The target is the bacterial acyl-coenzyme A thioesterase PaaI.

Target sequence: MSHKAWQNAHAMYENDACAKALGIDIISMDEGFAVVTMTVTAQMLNGHQSCHGGQLFSLADTAFAYACNSQGLAAVASACTIDFLRPGFAGDTLTATAQVRHQGKQTGVYDIEIVNQQQKTVALFRGKSHRIGGTITGEA

Starting nanobody (VHH), numbered sequentially along its chain: EVQLVESGGGLVQTGDSLRLSCAASGSTSLIGEMAWFRQAPGKQRELVARVPVGRPPSYADFAKVRFTISRDTAKQTVYLQMSSLRPEDTAVYYCAVRHRLNEYWGQGTQVTVSS

Predicted complex (target, then binder):
């Protein structure tokens, strides 16, 4: 197992009120990589009885955040785009997989795919990360 | 709370094959990364192979050619197929999983390869 990526994920999740409130579980971690899941609750539905786009964005952004911080250098999102391809419904288990495409000294590019329990793509997300200095654990 | 049960170890001869199994139970949600480690007498525990969710398996250099890790998600079971076994593969083999940021370990299964 990749101890560094998991150590950074553990440190981040400790105070991640958003991920906890959404019921987001961290399933897999590696350098530049994260897999997270969320069950769609009734409170996440829009007026069309499908998962709100903002909740899908939050899930993808969580996967992105854990992936881009996985090597320990603190990073934030600088730009994100999302394409909504398929609705999510109450009771669905959604899985977001984040994969690095490019990591420079300051800027990274990551792709995130959300699939449902039938392995159908729900959303595609691209995030640009920016390293802000320092480390996730506070070590130099 | 996750419980791990390893099986498939034993005494074999050089050149033989073995298949180790590790079943995970006690979880109501998806088990994440699953892995095999080994510890030879007097040595540190070392990674053999791992299979994360969403990525291909990865292997230690000594295992890349002769060993194959796989998982059955429906059974929450991880396997290690070992072929062309050598005396230096003699070790206790441990199953490990990660579930919700916690790491769980089996008690280990002995593999002994005689010349």
């Amino acid at each position: 197992m990749s101890h560094k990526a998991w150590q950074n994920a553990h440190a981040m999740y400790e105070n991640d009120a958003c991920a906890k409130a959404l019921g987001i579980d961290i399933i897999s971690m590696d350098e530049g990589f994260a897999v997270v899941t969320m069950t769609v609750t009734a409170q996440m539905l829009n007026g069309h009885q499908s998962c709100h786009g903002g909740q899908l964005f939050s899930l993808a952004d969580t996967a992105f955040a854990y992936a881009c911080n996985s090597q320990g250098l603190a990073a934030v999102a600088s730009a994100c785009t999302i394409d909504f391809l398929r609705p999510g419904f109450a009771g669905d288990t959604l899985t977001a997989t984040a994969q690095v495409r490019h990591q420079g000294k300051q800027t990274g590019v990551y792709d995130i795919e959300i699939v449902n329990q039938q392995q159908k793509t729900v959303a595609l997300f691209r995030g640009k990360s920016h390293r802000i200095g320092g480390t996730i654990t506070g070590e130099a | 709370e996750v419980q791990l049960v390893e099986s498939g170890g034993g005494l074999v001869q050089t050149g033989d094959s073995l298949r180790l199994s590790c079943a995970a139970s006690g979880s109501t949600s998806l088990i994440g990364e699953m892995a095999w480690f080994r510890q030879a007498p007097g040595k540190q525990r070392e990674l053999v192979a791992r299979v994360p969710v969403g990525r291909p398996p990865s292997y230690a250099d000594f295992a890349k050619v002769r060993f194959t890790i796989s998982r059955d998600t429906a059974k929450q079971t991880v396997y290690l197929q070992m072929s062309s076994l050598r005396p230096e593969d003699t070790a206790v083999y441990y199953c490990a999983v990660r579930h919700r940021l916690n790491e769980y370990w089996g008690q280990g299964t002995q593999v002994t390869v005689s010349s």

All structures and binding effects described here are inferred by computation, and none has been measured.

## Step 1: R55I

The starting design is the first parent, meaning the best design so far. R55I replaces its CDR2 residue Arg55, which forms a salt bridge with target Asp30 and rests against target Phe33. Carrying R55I, the binder forms a predicted interaction with the target that is weaker than the parent's, and the substitution is dropped. The variant has no reliable pose. Isoleucine could suit an aromatic neighbour but cannot pair with a carboxylate, which may explain the loss.

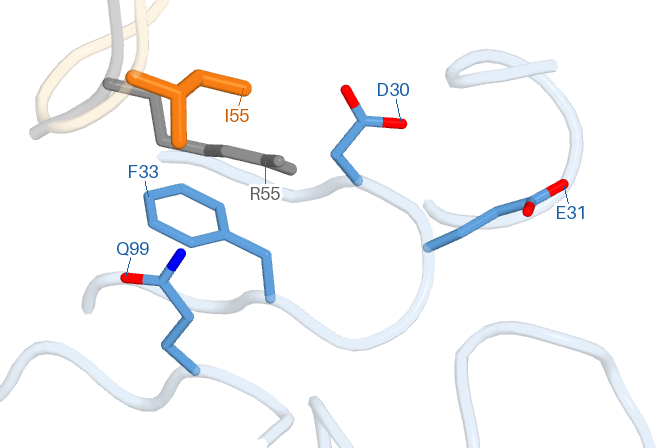
R55I near target Asp30, Glu31, Phe33 and Gln99, with the old side chain gray, the new one orange and target residues blue. These views use one predicted model apiece and draw its polar contacts as dashes; the text follows the consensus of the predictions, so the two can differ.

## Step 2: A96E

Binder Ala96, at the base of CDR3, only grazes target Met1. The A96E variant's predicted engagement with the target fades, and the parent stays. The glutamate cannot be placed with confidence, but a larger, charged group may be hard to accommodate at the foot of the loop.

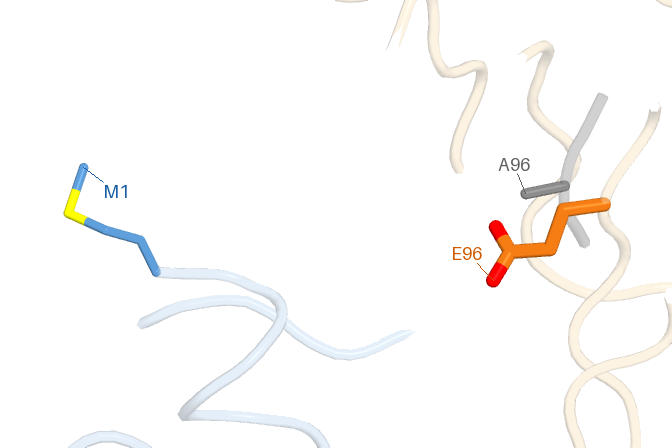
A96E beside target Met1.

## Step 3: R55S

R55S puts a small polar residue in place of the binder arginine that meets target Asp30 and Phe33. The substitution weakens predicted binding and is set aside. No dependable pose emerges. Serine can form hydrogen bonds, so polarity alone seems a poor replacement for arginine's reach and charge.

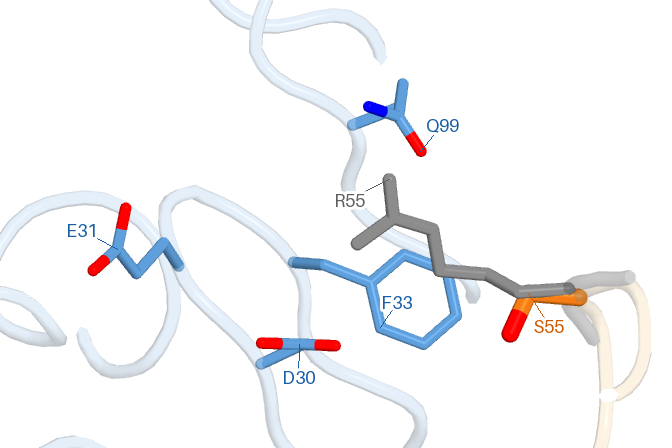
R55S with target Asp30, Glu31, Phe33 and Gln99.

## Step 4: R55D

R55D reverses the charge of binder Arg55, the salt-bridge partner of target Asp30. With aspartate here, the modelled interaction is far weaker than that of the parent, which is retained. The new geometry is uncertain, but the substitution plausibly turns attraction into repulsion at an acidic stretch of the target, Asp30 and Glu31.

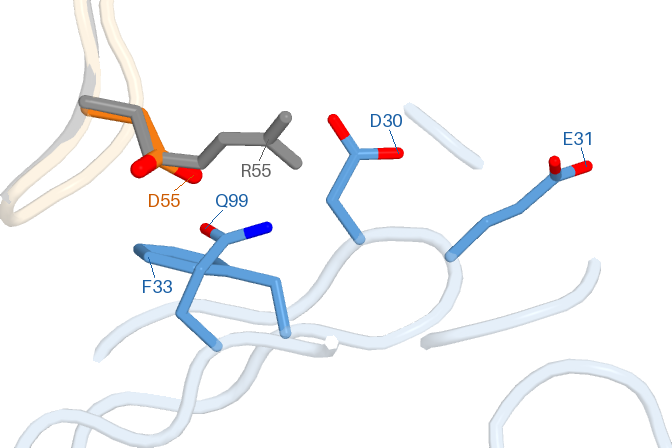
R55D laid onto the parent's pose, near target Asp30, Glu31, Phe33 and Gln99.

## Step 5: R50Q+R100G

Binder Arg50 in CDR2 forms a salt bridge with target Asp30, while binder Arg100 in CDR3 lies against target Asp25 and pairs with its charge. The R50Q+R100G variant's engagement is expected to fade, so the pair is not kept. Its contacts are unresolved. Removing positive charge opposite an acidic surface is a reasonable explanation, although this step cannot assign the cost to either substitution.

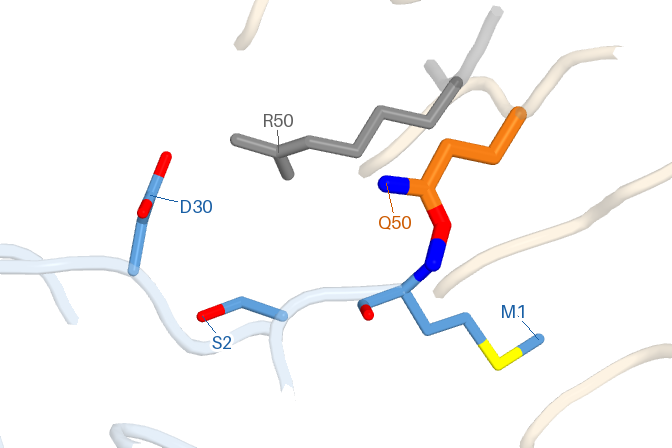
R50Q with target Met1, Ser2 and Asp30.

## Step 6: R55K+L101Q

Binder Arg55 meets target Asp30 and Phe33, and Leu101 in CDR3 nestles among target Trp6, Ala9, His10, Tyr13 and Ile26. R55K+L101Q weakens computed binding, leaving the parent in place. There is no trustworthy pose to inspect. Lysine keeps the charge but lacks arginine's flat guanidinium group, and glutamine brings a polar amide to a largely nonpolar patch. Either or both could be responsible.

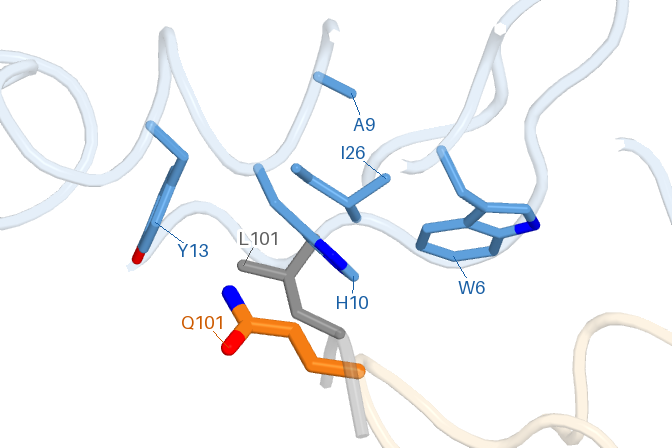
L101Q among target Trp6, Ala9, His10, Tyr13 and Ile26.

## Step 7: P52E

Binder Pro52 in CDR2 makes only glancing contact with target Ser28. Carrying P52E, the binder is predicted to interact more weakly than the parent, and the substitution is discarded. The variant's placement is uncertain. A new carboxylate may be unwelcome in a loop that faces target Asp30.

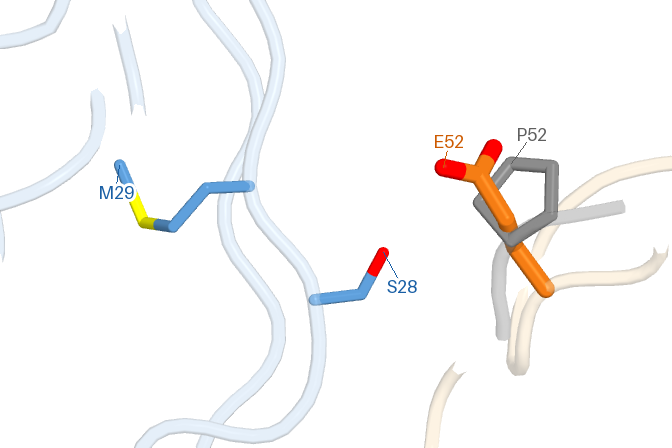
P52E beside target Ser28 and Met29.

## Step 8: R55V

R55V exchanges the binder arginine that reaches target Asp30 and Phe33 for a short, branched hydrocarbon. The variant's modelled engagement fades sharply, and Arg55 stays. No pose is well defined. Since isoleucine, serine, aspartate and valine all fall short, the position appears to favor a long, positively charged side chain.

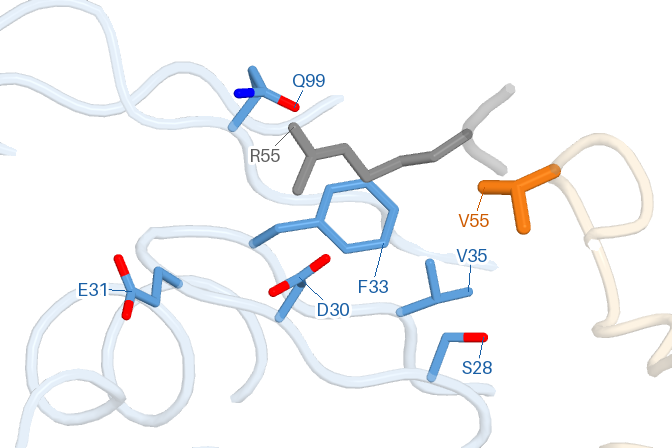
R55V with target residues including Asp30, Phe33, Val35 and Gln99.

## Step 9: E33V+L101T

Binder Glu33 in CDR1 rests on target Met1, and binder Leu101 occupies the patch between the target's first helix and Ile26. E33V+L101T is predicted to weaken binding and is not carried forward. The new contacts cannot be established. Threonine may cover the patch less well than leucine, but the simultaneous loss of the glutamate prevents a separate verdict.

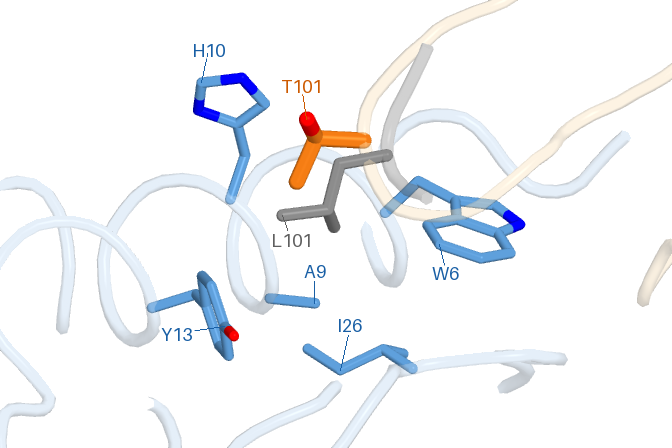
L101T laid onto the parent's pose, among target Trp6, Ala9, His10, Tyr13 and Ile26.

## Step 10: L101Y

L101Y alters only the binder leucine that sits against target Trp6, Ala9, His10, Tyr13 and Ile26. With tyrosine, the binder forms a far weaker computed interaction than the parent, so leucine is retained. The variant lacks a convincing pose. The patch may suit a compact aliphatic group better than a long, rigid ring tipped with a hydroxyl.

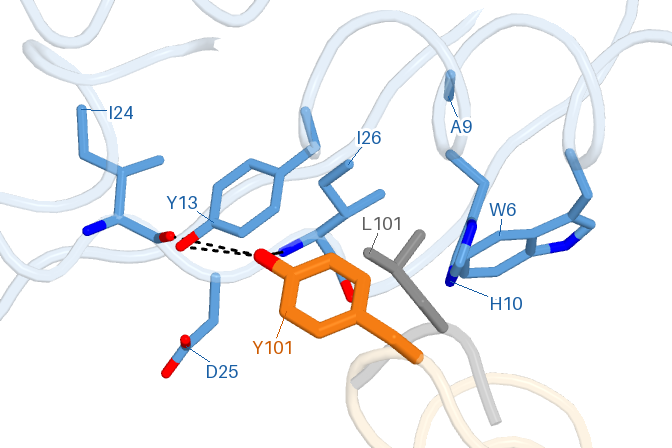
L101Y with target residues including Trp6, His10, Tyr13 and Ile26.

## Step 11: A35R

Binder Ala35, at the end of CDR1, lightly brushes target Met1. The A35R variant's predicted engagement declines, and the parent is unchanged. Without a reliable pose, any explanation is tentative. Arginine may place an awkward charge near binder Arg50 and the target's amino terminus.

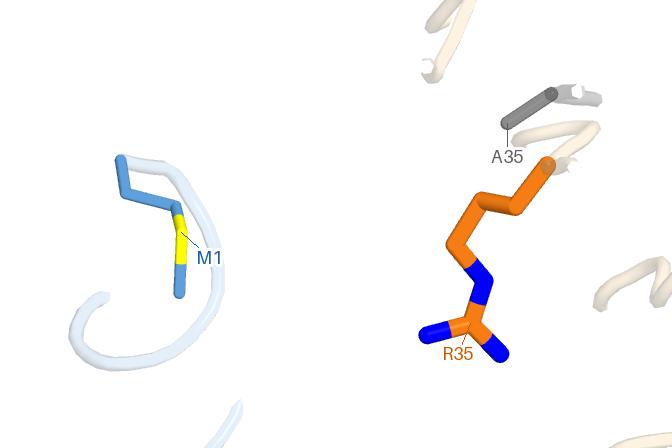
A35R beside target Met1.

## Step 12: G32D+R50Y

Binder Gly32 in CDR1 just reaches target Ile27, and binder Arg50 pairs with target Asp30. G32D+R50Y greatly weakens modelled binding, and neither substitution is kept. The arrangement of the complex is unclear. Aspartate adds bulk and negative charge near an acidic surface, while tyrosine introduces a large ring, and their effects cannot be separated.

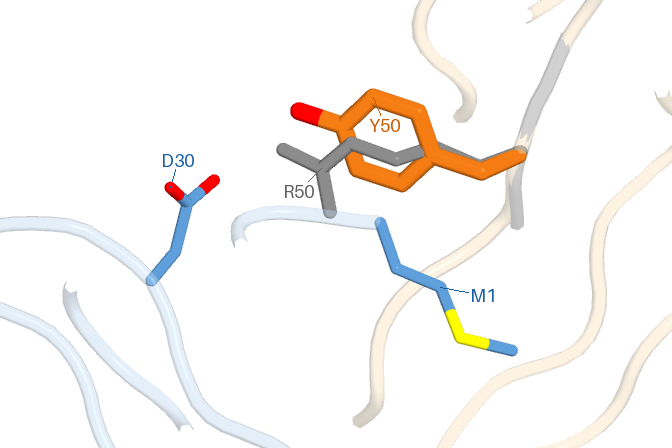
R50Y laid onto the parent's pose, near target Met1 and Asp30.

## Step 13: G32K

G32K adds a long, positive side chain where binder Gly32 skims target Ile27. Carrying it, the binder is expected to interact far more weakly than the parent, which stands. No secure pose is available. Glycine may be needed for a close approach or for a backbone conformation that other residues adopt poorly, which would also fit step 12.

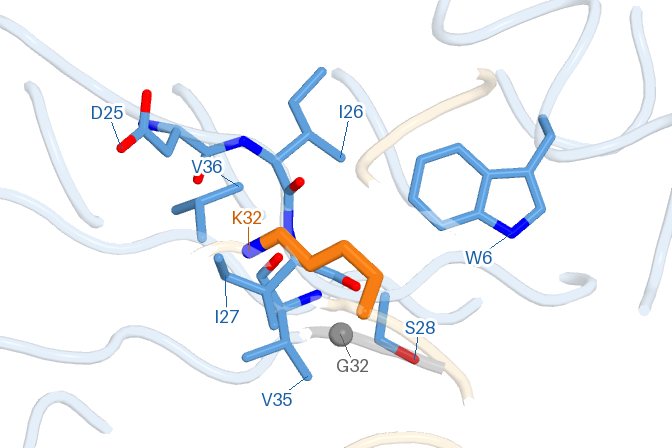
G32K laid onto the parent's pose, with target residues including Trp6, Asp25, Ile27 and Ser28.

## Step 14: R50Q+P52I

Both substitutions lie in CDR2, where Arg50 bridges to target Asp30 and Pro52 grazes target Ser28. The R50Q+P52I variant's predicted engagement intensifies, and it becomes the parent.

Binder Gln50 forms a hydrogen bond with the backbone of target Met1, and binder Ile52 lightly touches target Ser28, Met29, Asp30 and Phe33. Binder Glu33 now lies against target Ser28 and hydrogen-bonds to the backbone of Met29. In exchange, binder Leu101 loses its packing against target Ala9 and Ile26, as does binder Glu103 against target Met1. A better fit along the target strand may outweigh these losses. Neither substitution earns the credit alone, but the Arg50 salt bridge appears dispensable in this combination.

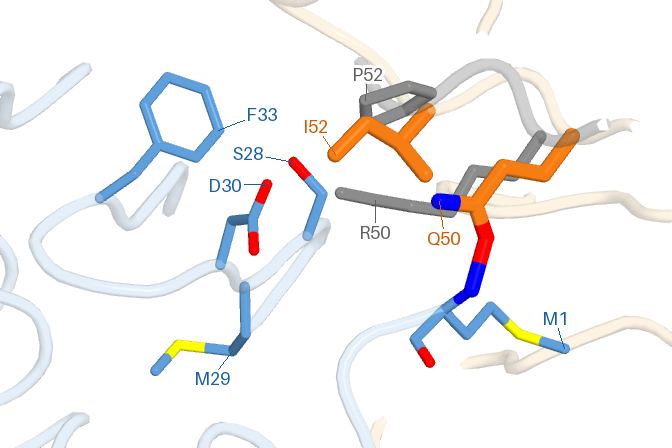
R50Q+P52I with target Met1, Ser28, Met29, Asp30 and Phe33.

## Step 15: S29G+I52E

Binder Ser29 in CDR1 has no lasting target contact, whereas binder Ile52 skims target Ser28, Met29, Asp30 and Phe33. S29G+I52E greatly weakens predicted binding and is dropped.

Binder Gly29 also lacks a steady contact, and Glu52 puts its negative charge close to target Asp30. Target Ser28 gains a hydrogen bond with binder Glu33 but loses the backbone hydrogen bond from binder Val53. Repulsion is the likely cause, in agreement with P52E, although an effect of glycine on CDR1 cannot be excluded.

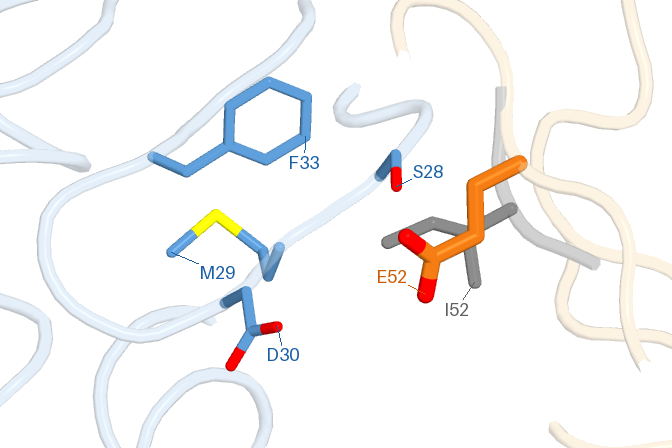
I52E near target Ser28, Met29, Asp30 and Phe33.

## Step 16: P56S+R100G

Binder Pro56 in CDR2 makes no persistent contact with the target, and binder Arg100 forms the salt bridge with target Asp25. Carrying P56S+R100G, the binder forms a far weaker modelled interaction than the parent, and the pair is rejected.

Binder Ser56 finds no stable partner, and Gly100 merely brushes target Trp6. Binder Val53 loses its hold on target Ile27 and Ser28, while binder Leu30 settles against Ile27. Binder Leu101 trades target Tyr13 for Gln7. The lost salt bridge and the disturbance of both loops probably contribute.

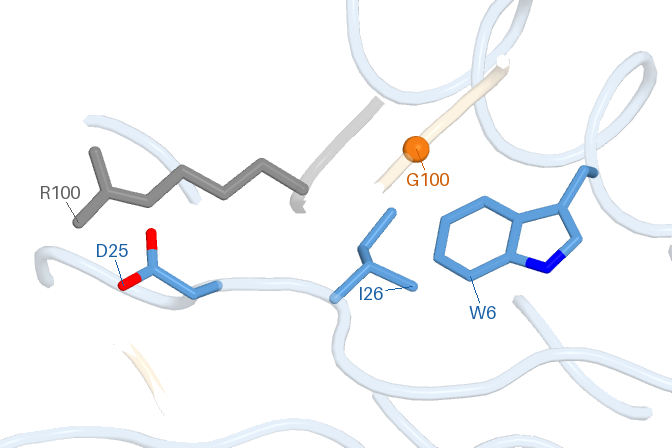
R100G with target Trp6, Asp25 and Ile26.

## Step 17: R100G

R100G alone removes the binder arginine that pairs with target Asp25. The variant's computed engagement fades, so Arg100 is kept.

Binder Gly100 again only grazes target Trp6. Binder Leu30 gains packing against target Ile27, and binder Gly32 a backbone hydrogen bond to target Ser28. However, binder Glu33 no longer rests on Ser28, nor binder Leu101 on target Tyr13. The arginine probably both supplies charge and helps to seat its neighbour. The larger loss in step 16 suggests that P56S adds a cost there despite lacking a direct contact.

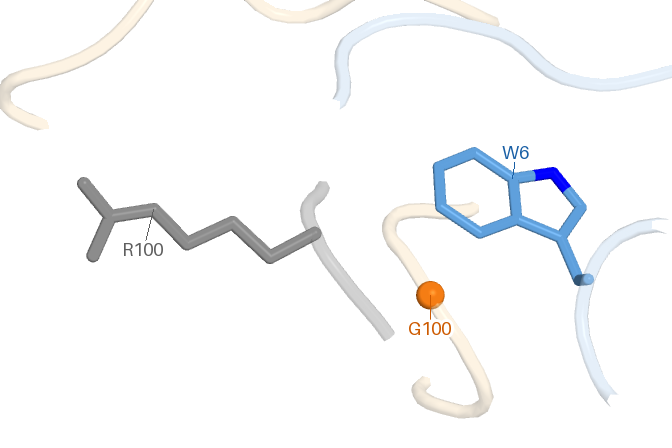
R100G beside target Trp6, with the parent laid onto the variant's pose.

## Step 18: A35M

A35M places a longer, uncharged side chain where binder Ala35 makes marginal contact with target Met1. The substitution strengthens predicted binding and is kept.

Binder Met35 itself has no steady target contact. Elsewhere, binder Gln50 and Arg98 gain hydrogen bonds to target Ser2 and His3, respectively, and binder Ile52 closes against target Asp30. Binder Glu33 loses its packing against target Met1 and Trp6, along with its hydrogen bond to Trp6. Direct contact does not explain the gain. Methionine may support the neighbouring side chains without the charge that arginine brings to this position.

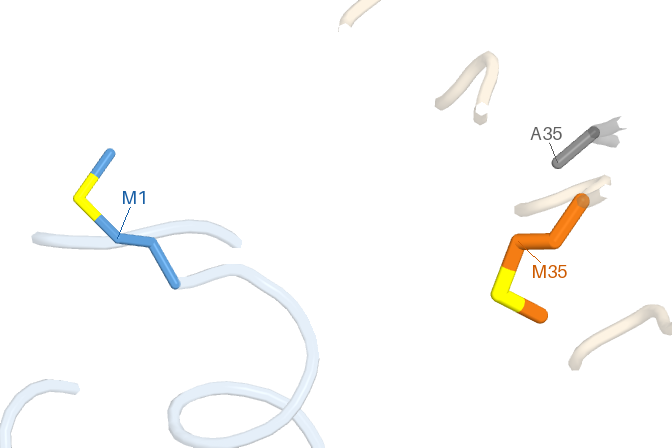
A35M beside target Met1.

## The resulting design

The best design overall carries A35M+R50Q+P52I. It is predicted to bind far better than the starting nanobody, through a confidently modelled interface.

Final sequence: EVQLVESGGGLVQTGDSLRLSCAASGSTSLIGEMMWFRQAPGKQRELVAQVIVGRPPSYADFAKVRFTISRDTAKQTVYLQMSSLRPEDTAVYYCAVRHRLNEYWGQGTQVTVSS

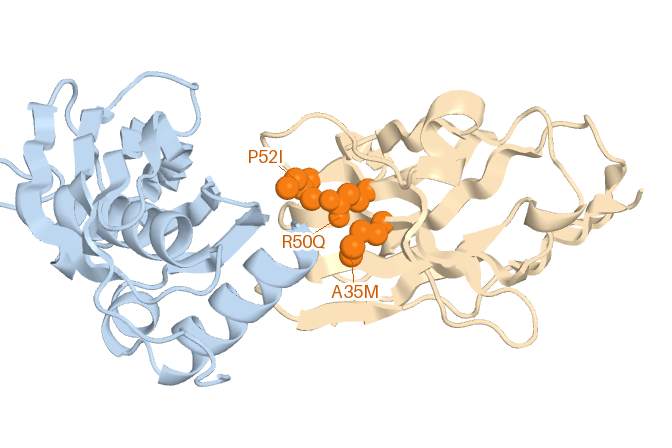
The final complex, with the target pale blue, the binder pale orange and side chains that differ from the start as orange spheres.

## What the target favors

The predictions favor arginines at binder positions 55 and 100, opposite the target's acidic strand. Arg55 pairs with target Asp30, lies against Phe33 and hydrogen-bonds to Gln99, while Arg100 pairs with target Asp25. Medium-sized aliphatic residues provide much of the packing: binder Leu101 against target Ala9, His10, Tyr13 and Ile26, binder Val53 against target Ile27, and binder Ile52 against target Ser28 and Asp30. Hydrogen bonds from binder Glu33, Gln50 and Arg98 reach the target's Met29 backbone, Ser2 and His3, respectively, and methionine at binder position 35 seems to help indirectly.

Within the binder, the predictions disfavor acidic residues at 52, 55 and 96, short neutral residues at 55, glycine at 100 and tyrosine at 101. Smaller polar replacements for Leu101 are also suspect, though seen only in combinations. Positive charge appears useful only where it is well placed, so lysine at 32 and arginine at 35 are best avoided, and Gly32 and Pro56 are best preserved.